Biochemist: The target is a Cupin 2 conserved barrel domain-containing protein from Candidatus Zambryskibacteria, possibly just one domain of it: MPKEGKMPKPRPVRHVLAETVDQFLHAPLKQGSRVVEESKRLYEDGFPVRFIQNYNVTYRLAEVHIHEDDIFLCMDGSVHFILGGQLVNPWTKDGLTFLADSINGGEEVVLNKGDWLHIPAGQAHQHLTPRLCHLMVVKVAPPEGQVRLDYLKGIKPKEGSVK

The starting design is a 72-residue minibinder: DEIIIDIDIELNEDGRIKELDFDIYSSDNDILIKLQKKKDEIAEYLKEFYQKDYPDVTEVRIGLENPNIEPF

A model of the two together, with the target as the first chain:
């Protein structure tokens, strides 16, 4: 019985040099919040880390993920988080990530260079960057049995798409 | 300074307009902040405006987004 062809191959090991990561921190500045373009190929090749540039982000939707944890590392600059609280006018397209106008209540946390933040599934968060920061974010599966946030029941999925 | 507005309409079982979603897109955060402060007032105004011709309208919602700011 040939069983070897049914076993999945181990995913490849990824080794990323510090100087490569440093190049992402010096990517050209663009207003907004996005994955650093030069780092996208690593992610597409299976490196499970997003390298994000935030530049002049004084407006952002609040969000919660019910299926995954976020681990953030502030790589340089600083970023202001509002955590927890109640989402204002939440909505979702996929039932897994909910977006909202803002958070009522919650607690402010500022990440500076070298600071880590773990946001468990189900915790609302909103983050702003008045000037500049670079972040690393990893999405991690929550522990088995993590309760989904049914408190967002009644959220009407938004029909249509941004054109 | 470009502003893009998309309008989505939901119908009731009788095929009449029940709800409208106004999605406003701008890359100008100051405009989005100002609109957010008036969002409920604008939504109520639009609801009353549309109810004149579409009496089954029960809700108008306003979404505000900067297309240069991705969620994570």
């Amino acid at each position: 019985m040939p069983k070897e062809g049914k076993m999945p191959k181990p995913r490849p090991v990824r080794h990323v040099l510090a100087e490569t990561v440093d190049q992402f921190l010096h990517a050209p500045l663009k207003q907004g919040s996005r994955v650093v373009e030069e780092s996208k190929r690593l992610y597409e090749d299976g490196f499970p880390v997003r390298f994000i540039q935030n530049y002049n982000v004084t407006y952002r939707l609040a969000e919660v993920h019910i299926h995954e944890d976020d681990i953030f590392l502030c790589m340089d600059g600083s970023v202001h988080f509002i955590l927890g609280g109640q989402l204002v006018n939440p909505w979702t397209k996929d039932g897994l990530t909910f977006l909202a106008d803002s958070i009522n209540g919650g607690e402010e946390v500022v990440l500076n260079k070298g600071d880590w933040l773990h946001i468990p599934a189900g915790q609302a968060h909103q983050h702003l960057t008045p000037r500049l920061c670079h972040l690393m974010v990893v999405k991690v599966a929550p522990p088995e049995g993590q309760v989904r946030l049914d408190y967002l029941k009644g959220i009407k999925p938004k029909e249509g798409s941004v054109k | 300074d470009e502003i893009i507005i998309d309008i989505d309409i939901e119908l009731n079982e009788d095929g009449r307009i029940k709800e409208l979603d106004f999605d406003i897109y701008s890359s100008d955060n100051d405009i989005l902040i100002k609109l957010q402060k008036k969002k409920d007032e604008i939504a109520e105004y639009l609801k009353e405006f549309y109810q004149k011709d579409y009496p089954d309208v029960t809700e108008v919602r306003i979404g505000l987004e900067n297309p240069n700011i991705e969620p994570f």

How does it sit?

Structural biologist: Every structure and binding outcome here is computed, not measured. The binder's tail runs along target Ser33 and Arg34, ending with binder Phe72 against target Arg34, Val35 and Ile52. Binder Asn29, Leu32 and Ile33, on the first helix, gather around target Tyr59, while binder Lys39 forms a salt bridge with target Asp101.

Biochemist: Round one changes phenylalanine 72 to proline. Is that at least as good as the start?

Structural biologist: No, it is predicted to fall short. Besides packing its ring against the target, this phenylalanine hydrogen-bonds through its backbone to target Glu63 and His65. The variant has no reliable pose, so lost aromatic packing is only a plausible cause.

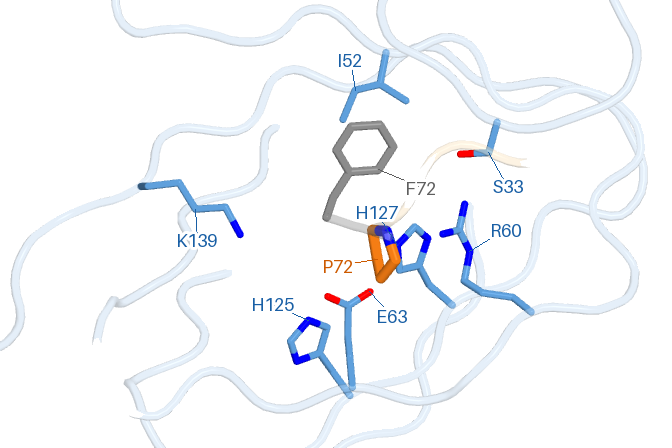
Phenylalanine 72 to proline, overlaid on the earlier pose near target Ile52 and Glu63, with the old side chain gray, the new one orange and target residues blue. Throughout, dashed lines are the polar contacts of just the one model drawn; the description keeps to bonds found in a majority of the models.

Biochemist: What does glutamine 36 to arginine do to binding?

Structural biologist: It impairs predicted binding. This helix glutamine only grazes target Tyr59 and Asp101. Arginine might seem a natural partner for the aspartate, but the variant cannot be placed with confidence, and the contacts offer no explanation.

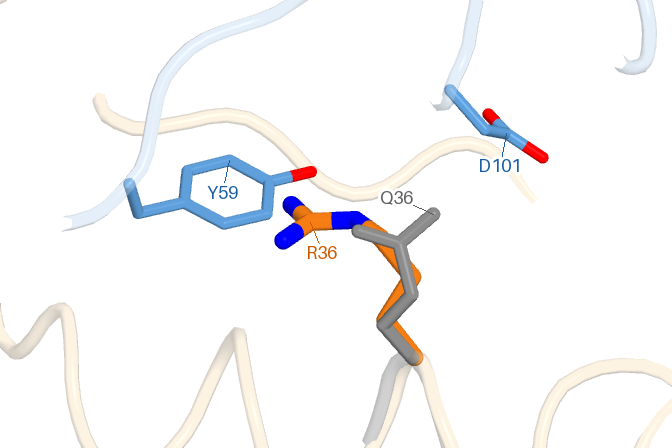
Glutamine 36 to arginine, overlaid on the earlier pose beside target Tyr59 and Asp101.

Biochemist: Would glutamate 19 to aspartate make it bind any differently?

Structural biologist: No, essentially no differently in the model. Neither residue makes lasting contact with the target from this spot on the second strand, and the charge is preserved. The starting design remains the current lead.

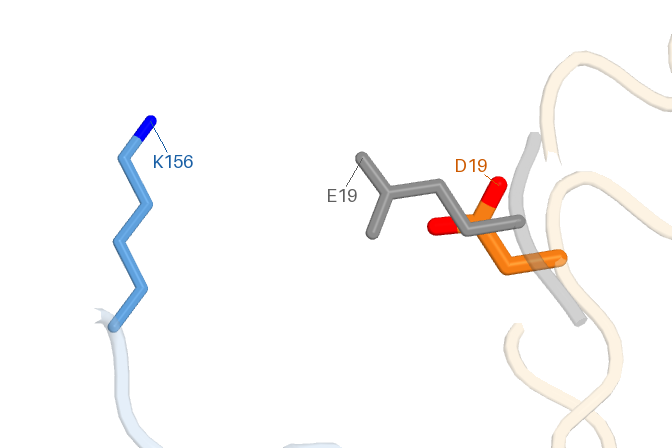
Glutamate 19 to aspartate, shown with target Lys156.

Biochemist: Suppose the current lead acquires leucine 32 to valine. Which way would binding move?

Structural biologist: Downward, the prediction says. The leucine rests against target Tyr59. Valine is shorter and less comfortable in a helix, either of which could matter, though there is no trustworthy pose to check.

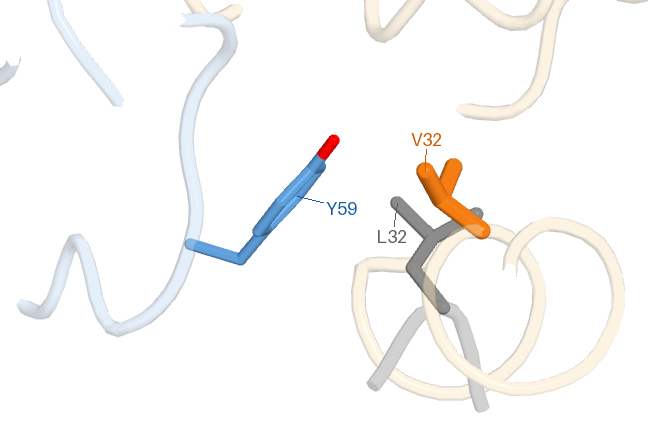
Leucine 32 to valine beside target Tyr59.

Biochemist: Should glutamate 10 to aspartate, together with asparagine 68 to phenylalanine, be avoided?

Structural biologist: Yes, predicted binding drops. Binder Glu10, on the first strand, has no stable partner, whereas Asn68 in the tail hydrogen-bonds through its backbone to target Ser33 and Arg34. That makes the tail mutation suspect, but the pose is uncertain and neither mutation is tested alone.

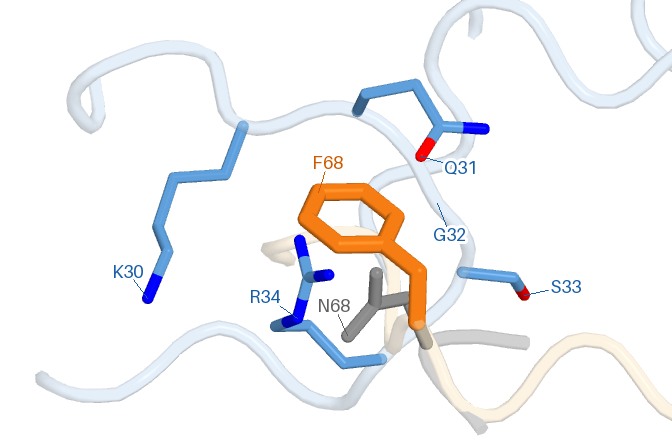
Asparagine 68 to phenylalanine, overlaid on the earlier pose near target Gln31, Ser33 and Arg34.

Biochemist: I need a binder at least as good as the current lead. Does proline 71 to tyrosine clear that bar?

Structural biologist: Yes, and it is predicted to surpass it by far. The tail proline only brushes target Arg60, Glu63 and Leu99. Tyrosine lies against target Arg60, Leu61 and Leu99 and hydrogen-bonds to the Leu61 backbone, apparently filling a site that proline cannot.

Its neighbors adjust too. Binder Glu70 gains a hydrogen bond to the backbone of target Val35, and binder Phe72 trades target Arg34, Val35 and Glu63 for Val137 and Lys139. This becomes the current lead.

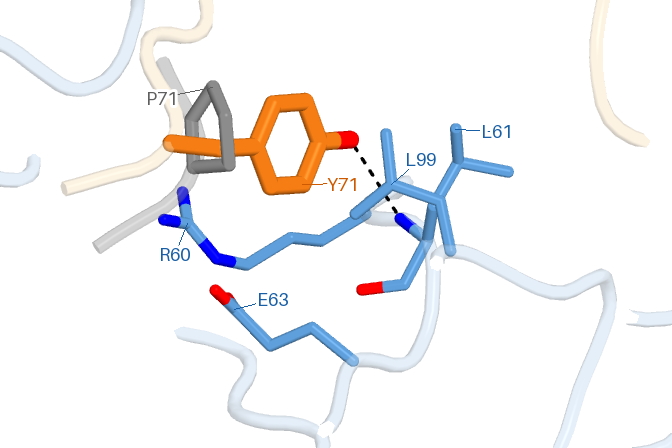
Proline 71 to tyrosine among target Arg60, Leu61, Glu63 and Leu99.

Biochemist: Explain what asparagine 29 to aspartate plus isoleucine 69 to valine does.

Structural biologist: The pair enhances predicted binding. Like the asparagine, aspartate hydrogen-bonds to target Thr58 and touches Tyr59, but it also bonds to the backbone of both. A carboxylate is well suited to accepting bonds from backbone amides. In the tail, valine keeps target Ser33 and Arg60 but gives up Gly32 and Val57.

Binder Gln36 and Leu64 also settle against target Tyr59, and binder Asn66 bonds to target Gln31. Both mutations are carried forward, and neither can take sole credit.

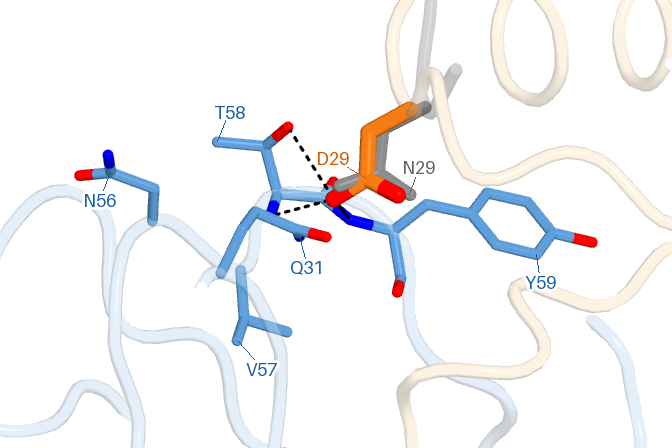
Asparagine 29 to aspartate near target Asn56, Thr58 and Tyr59.

Biochemist: Would aspartate 8 to glutamate change how well it binds?

Structural biologist: No, computed binding is about the same. The first-strand aspartate hardly reaches target Val162, while the longer glutamate hydrogen-bonds to target Ser161. That end of the target may be too mobile to reward the bond. The mutation is not kept.

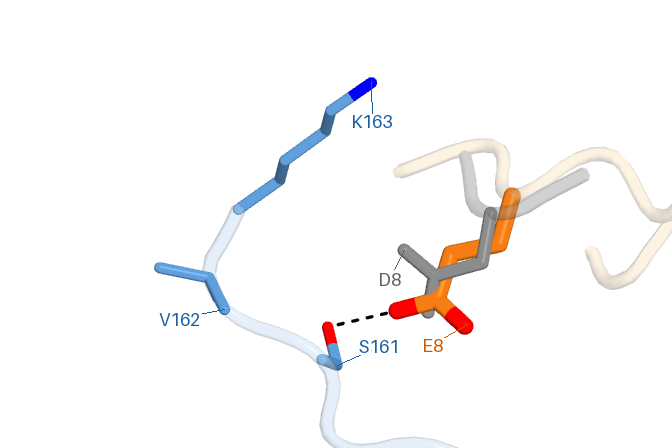
Aspartate 8 to glutamate near target Ser161, Val162 and Lys163.

Biochemist: If the current lead takes isoleucine 9 to phenylalanine, where does binding go?

Structural biologist: Probably nowhere; the prediction stays flat. Isoleucine makes no persistent contact, and the ring reaches target Val162 in that same terminal stretch, with no evident benefit. The current lead stands.

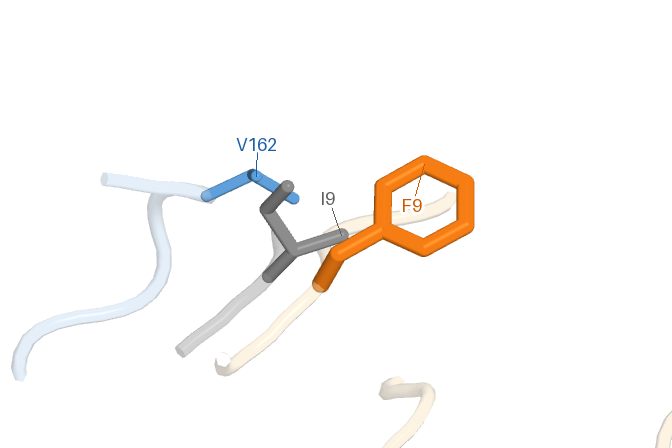
Isoleucine 9 to phenylalanine beside target Val162.

Biochemist: Should I avoid glutamate 10 to histidine?

Structural biologist: Not necessarily; it is predicted to be neutral. A glancing touch on target Glu159 gives way to packing against Ser161. Again, a new contact near the target's end seems to add little, and the mutation is left behind.

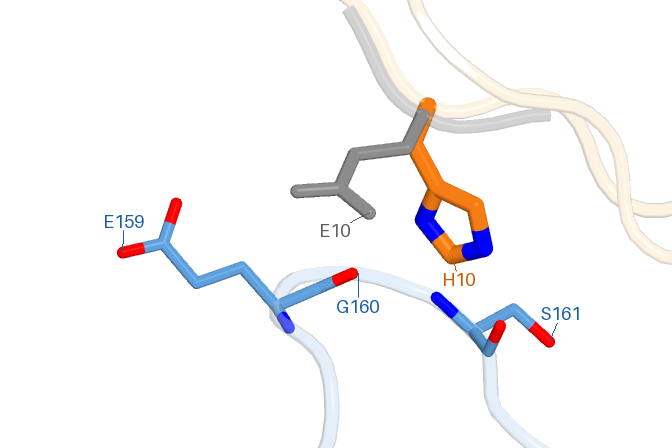
Glutamate 10 to histidine near target Glu159, Gly160 and Ser161.

Biochemist: This round combines isoleucine 7 to leucine with tyrosine 71 to glutamate. Does it at least match the current lead?

Structural biologist: No, its modelled binding falls short. Binder position 7 has no steady hold on the target either way. Glutamate at 71 touches target Leu99, but loses the tyrosine's contacts with Arg60 and Leu61 and brings negative charge close to target Glu63. That looks the likelier cause, though this round cannot separate the two.

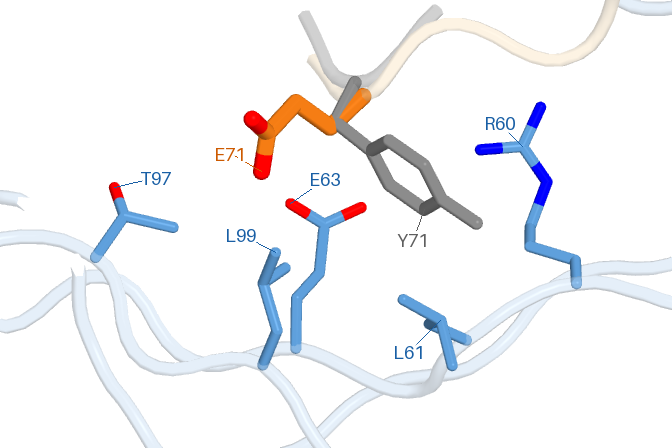
Tyrosine 71 to glutamate among target Arg60, Leu61, Glu63 and Leu99.

Biochemist: What is the effect of glycine 63 to phenylalanine?

Structural biologist: It strengthens predicted binding. Glycine, on the third strand, offers the target no side chain. The new ring packs against target Trp91 and Lys158, plausibly covering both the indole and the lysine's hydrocarbon stem. Salt bridges also appear from binder Asp23 to target Lys158 and from binder Glu65 to target Lys93. The mutation joins the current lead.

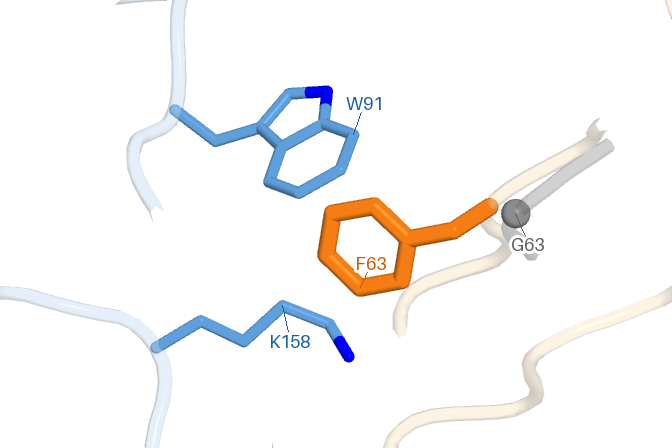
Glycine 63 to phenylalanine beside target Trp91 and Lys158.

Biochemist: Would tyrosine 71 to aspartate leave it binding any differently?

Structural biologist: Yes, it is expected to bind more weakly. Aspartate keeps target Leu99 but loses Arg60 and Leu61, and binder Phe72 slips off the target's Val137 and Phe72. As with glutamate, an acid sits near target Glu63, so repulsion and lost packing probably both contribute.

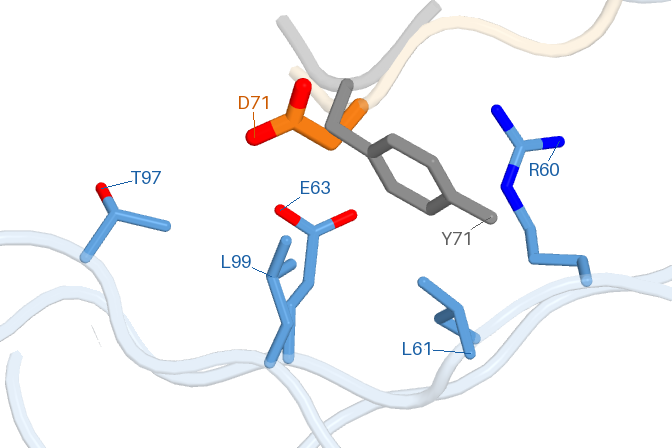
Tyrosine 71 to aspartate among target Arg60, Leu61, Glu63 and Leu99.

Biochemist: Imagine asparagine 66 to serine alongside tyrosine 71 to phenylalanine. Which direction does binding take?

Structural biologist: Steeply downward, by prediction. Serine loses the loop asparagine's hydrogen bond to target Gln31. Phenylalanine still contacts target Arg60, Leu61 and Leu99, plus Glu63, but has no hydroxyl to bond with the Leu61 backbone. The binder shifts, and its Leu64 lets go of target Tyr59. Either lost side-chain bond might help hold the pose, so the blame cannot be divided.

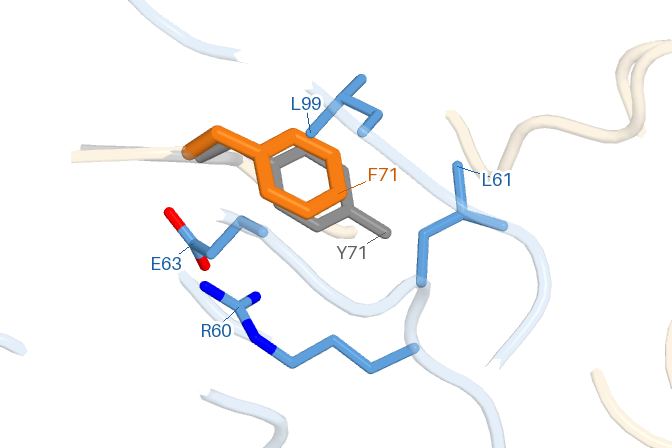
Tyrosine 71 to phenylalanine among target Arg60, Leu61, Glu63 and Leu99.

Biochemist: Is aspartate 29 to threonine one to avoid?

Structural biologist: Yes, computed binding drops. Threonine still touches target Thr58 and Tyr59 but makes none of the aspartate's hydrogen bonds. Binder Ile33, Gln36 and Leu64 also lose their packing against target Tyr59, suggesting that the aspartate seats the whole patch.

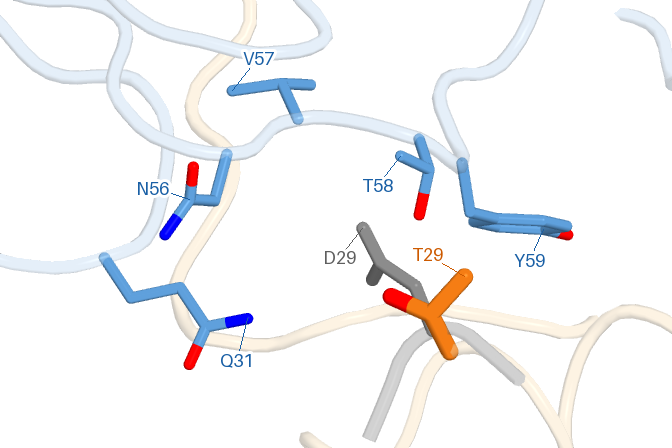
Aspartate 29 to threonine near target Asn56, Thr58 and Tyr59.

Biochemist: Does glutamate 10 to phenylalanine, with glutamine 36 to arginine, measure up to the current lead?

Structural biologist: Yes, it is predicted to roughly match it, without replacing it. Where glutamate has no lasting contact, phenylalanine lies along target Lys158 through Ser161. Arginine touches target Tyr59 and Asp101, as glutamine now does. Alone in the starting design, that arginine is unfavorable; whether its companion or the intervening mutations make the difference is unclear.

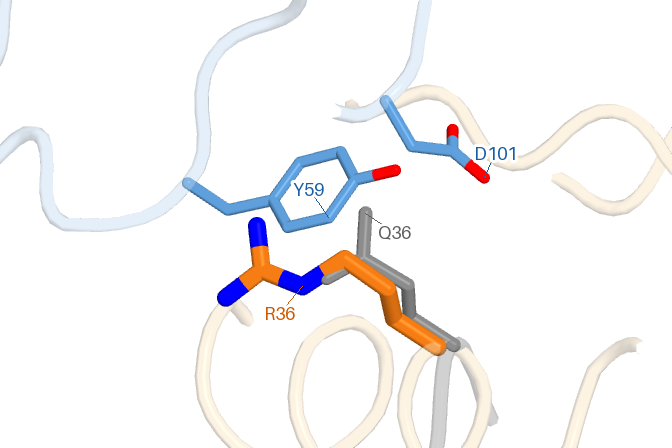
Glutamine 36 to arginine beside target Tyr59 and Asp101.

Biochemist: Which design comes out best overall?

Structural biologist: The one combining asparagine 29 to aspartate, glycine 63 to phenylalanine, isoleucine 69 to valine and proline 71 to tyrosine. Its predicted binding is far better than the start's, and its interface is modelled with confidence: DEIIIDIDIELNEDGRIKELDFDIYSSDDDILIKLQKKKDEIAEYLKEFYQKDYPDVTEVRIFLENPNVEYF

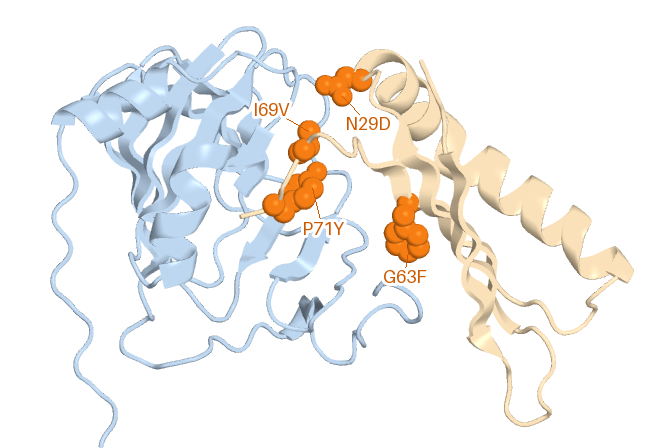
The final complex, with the target pale blue, the binder pale orange and side chains that differ from the start as orange spheres.

Biochemist: So what does this target want from a binder?

Structural biologist: The predictions favor three anchors. The first is the tail, with tyrosine at binder position 71 offering a ring to target Arg60, Leu61 and Leu99 and a hydroxyl to the Leu61 backbone. Beside it, binder Phe72 supplies hydrophobic bulk, while binder Asn68 and Glu70 pair backbones with target Ser33.

The second surrounds target Thr58 and Tyr59, which appear to suit aspartate at binder position 29, backed by hydrophobic Leu32, Ile33 and Leu64. The third is an aromatic ring at binder position 63, against target Trp91 and Lys158.

Extra contacts from binder positions 8 to 10 bring no clear predicted gain. The predictions argue against acids at binder position 71, proline at 72, valine at 32 and threonine at 29, and most strongly against removing the hydrogen bonds of binder Asn66 and Tyr71 together.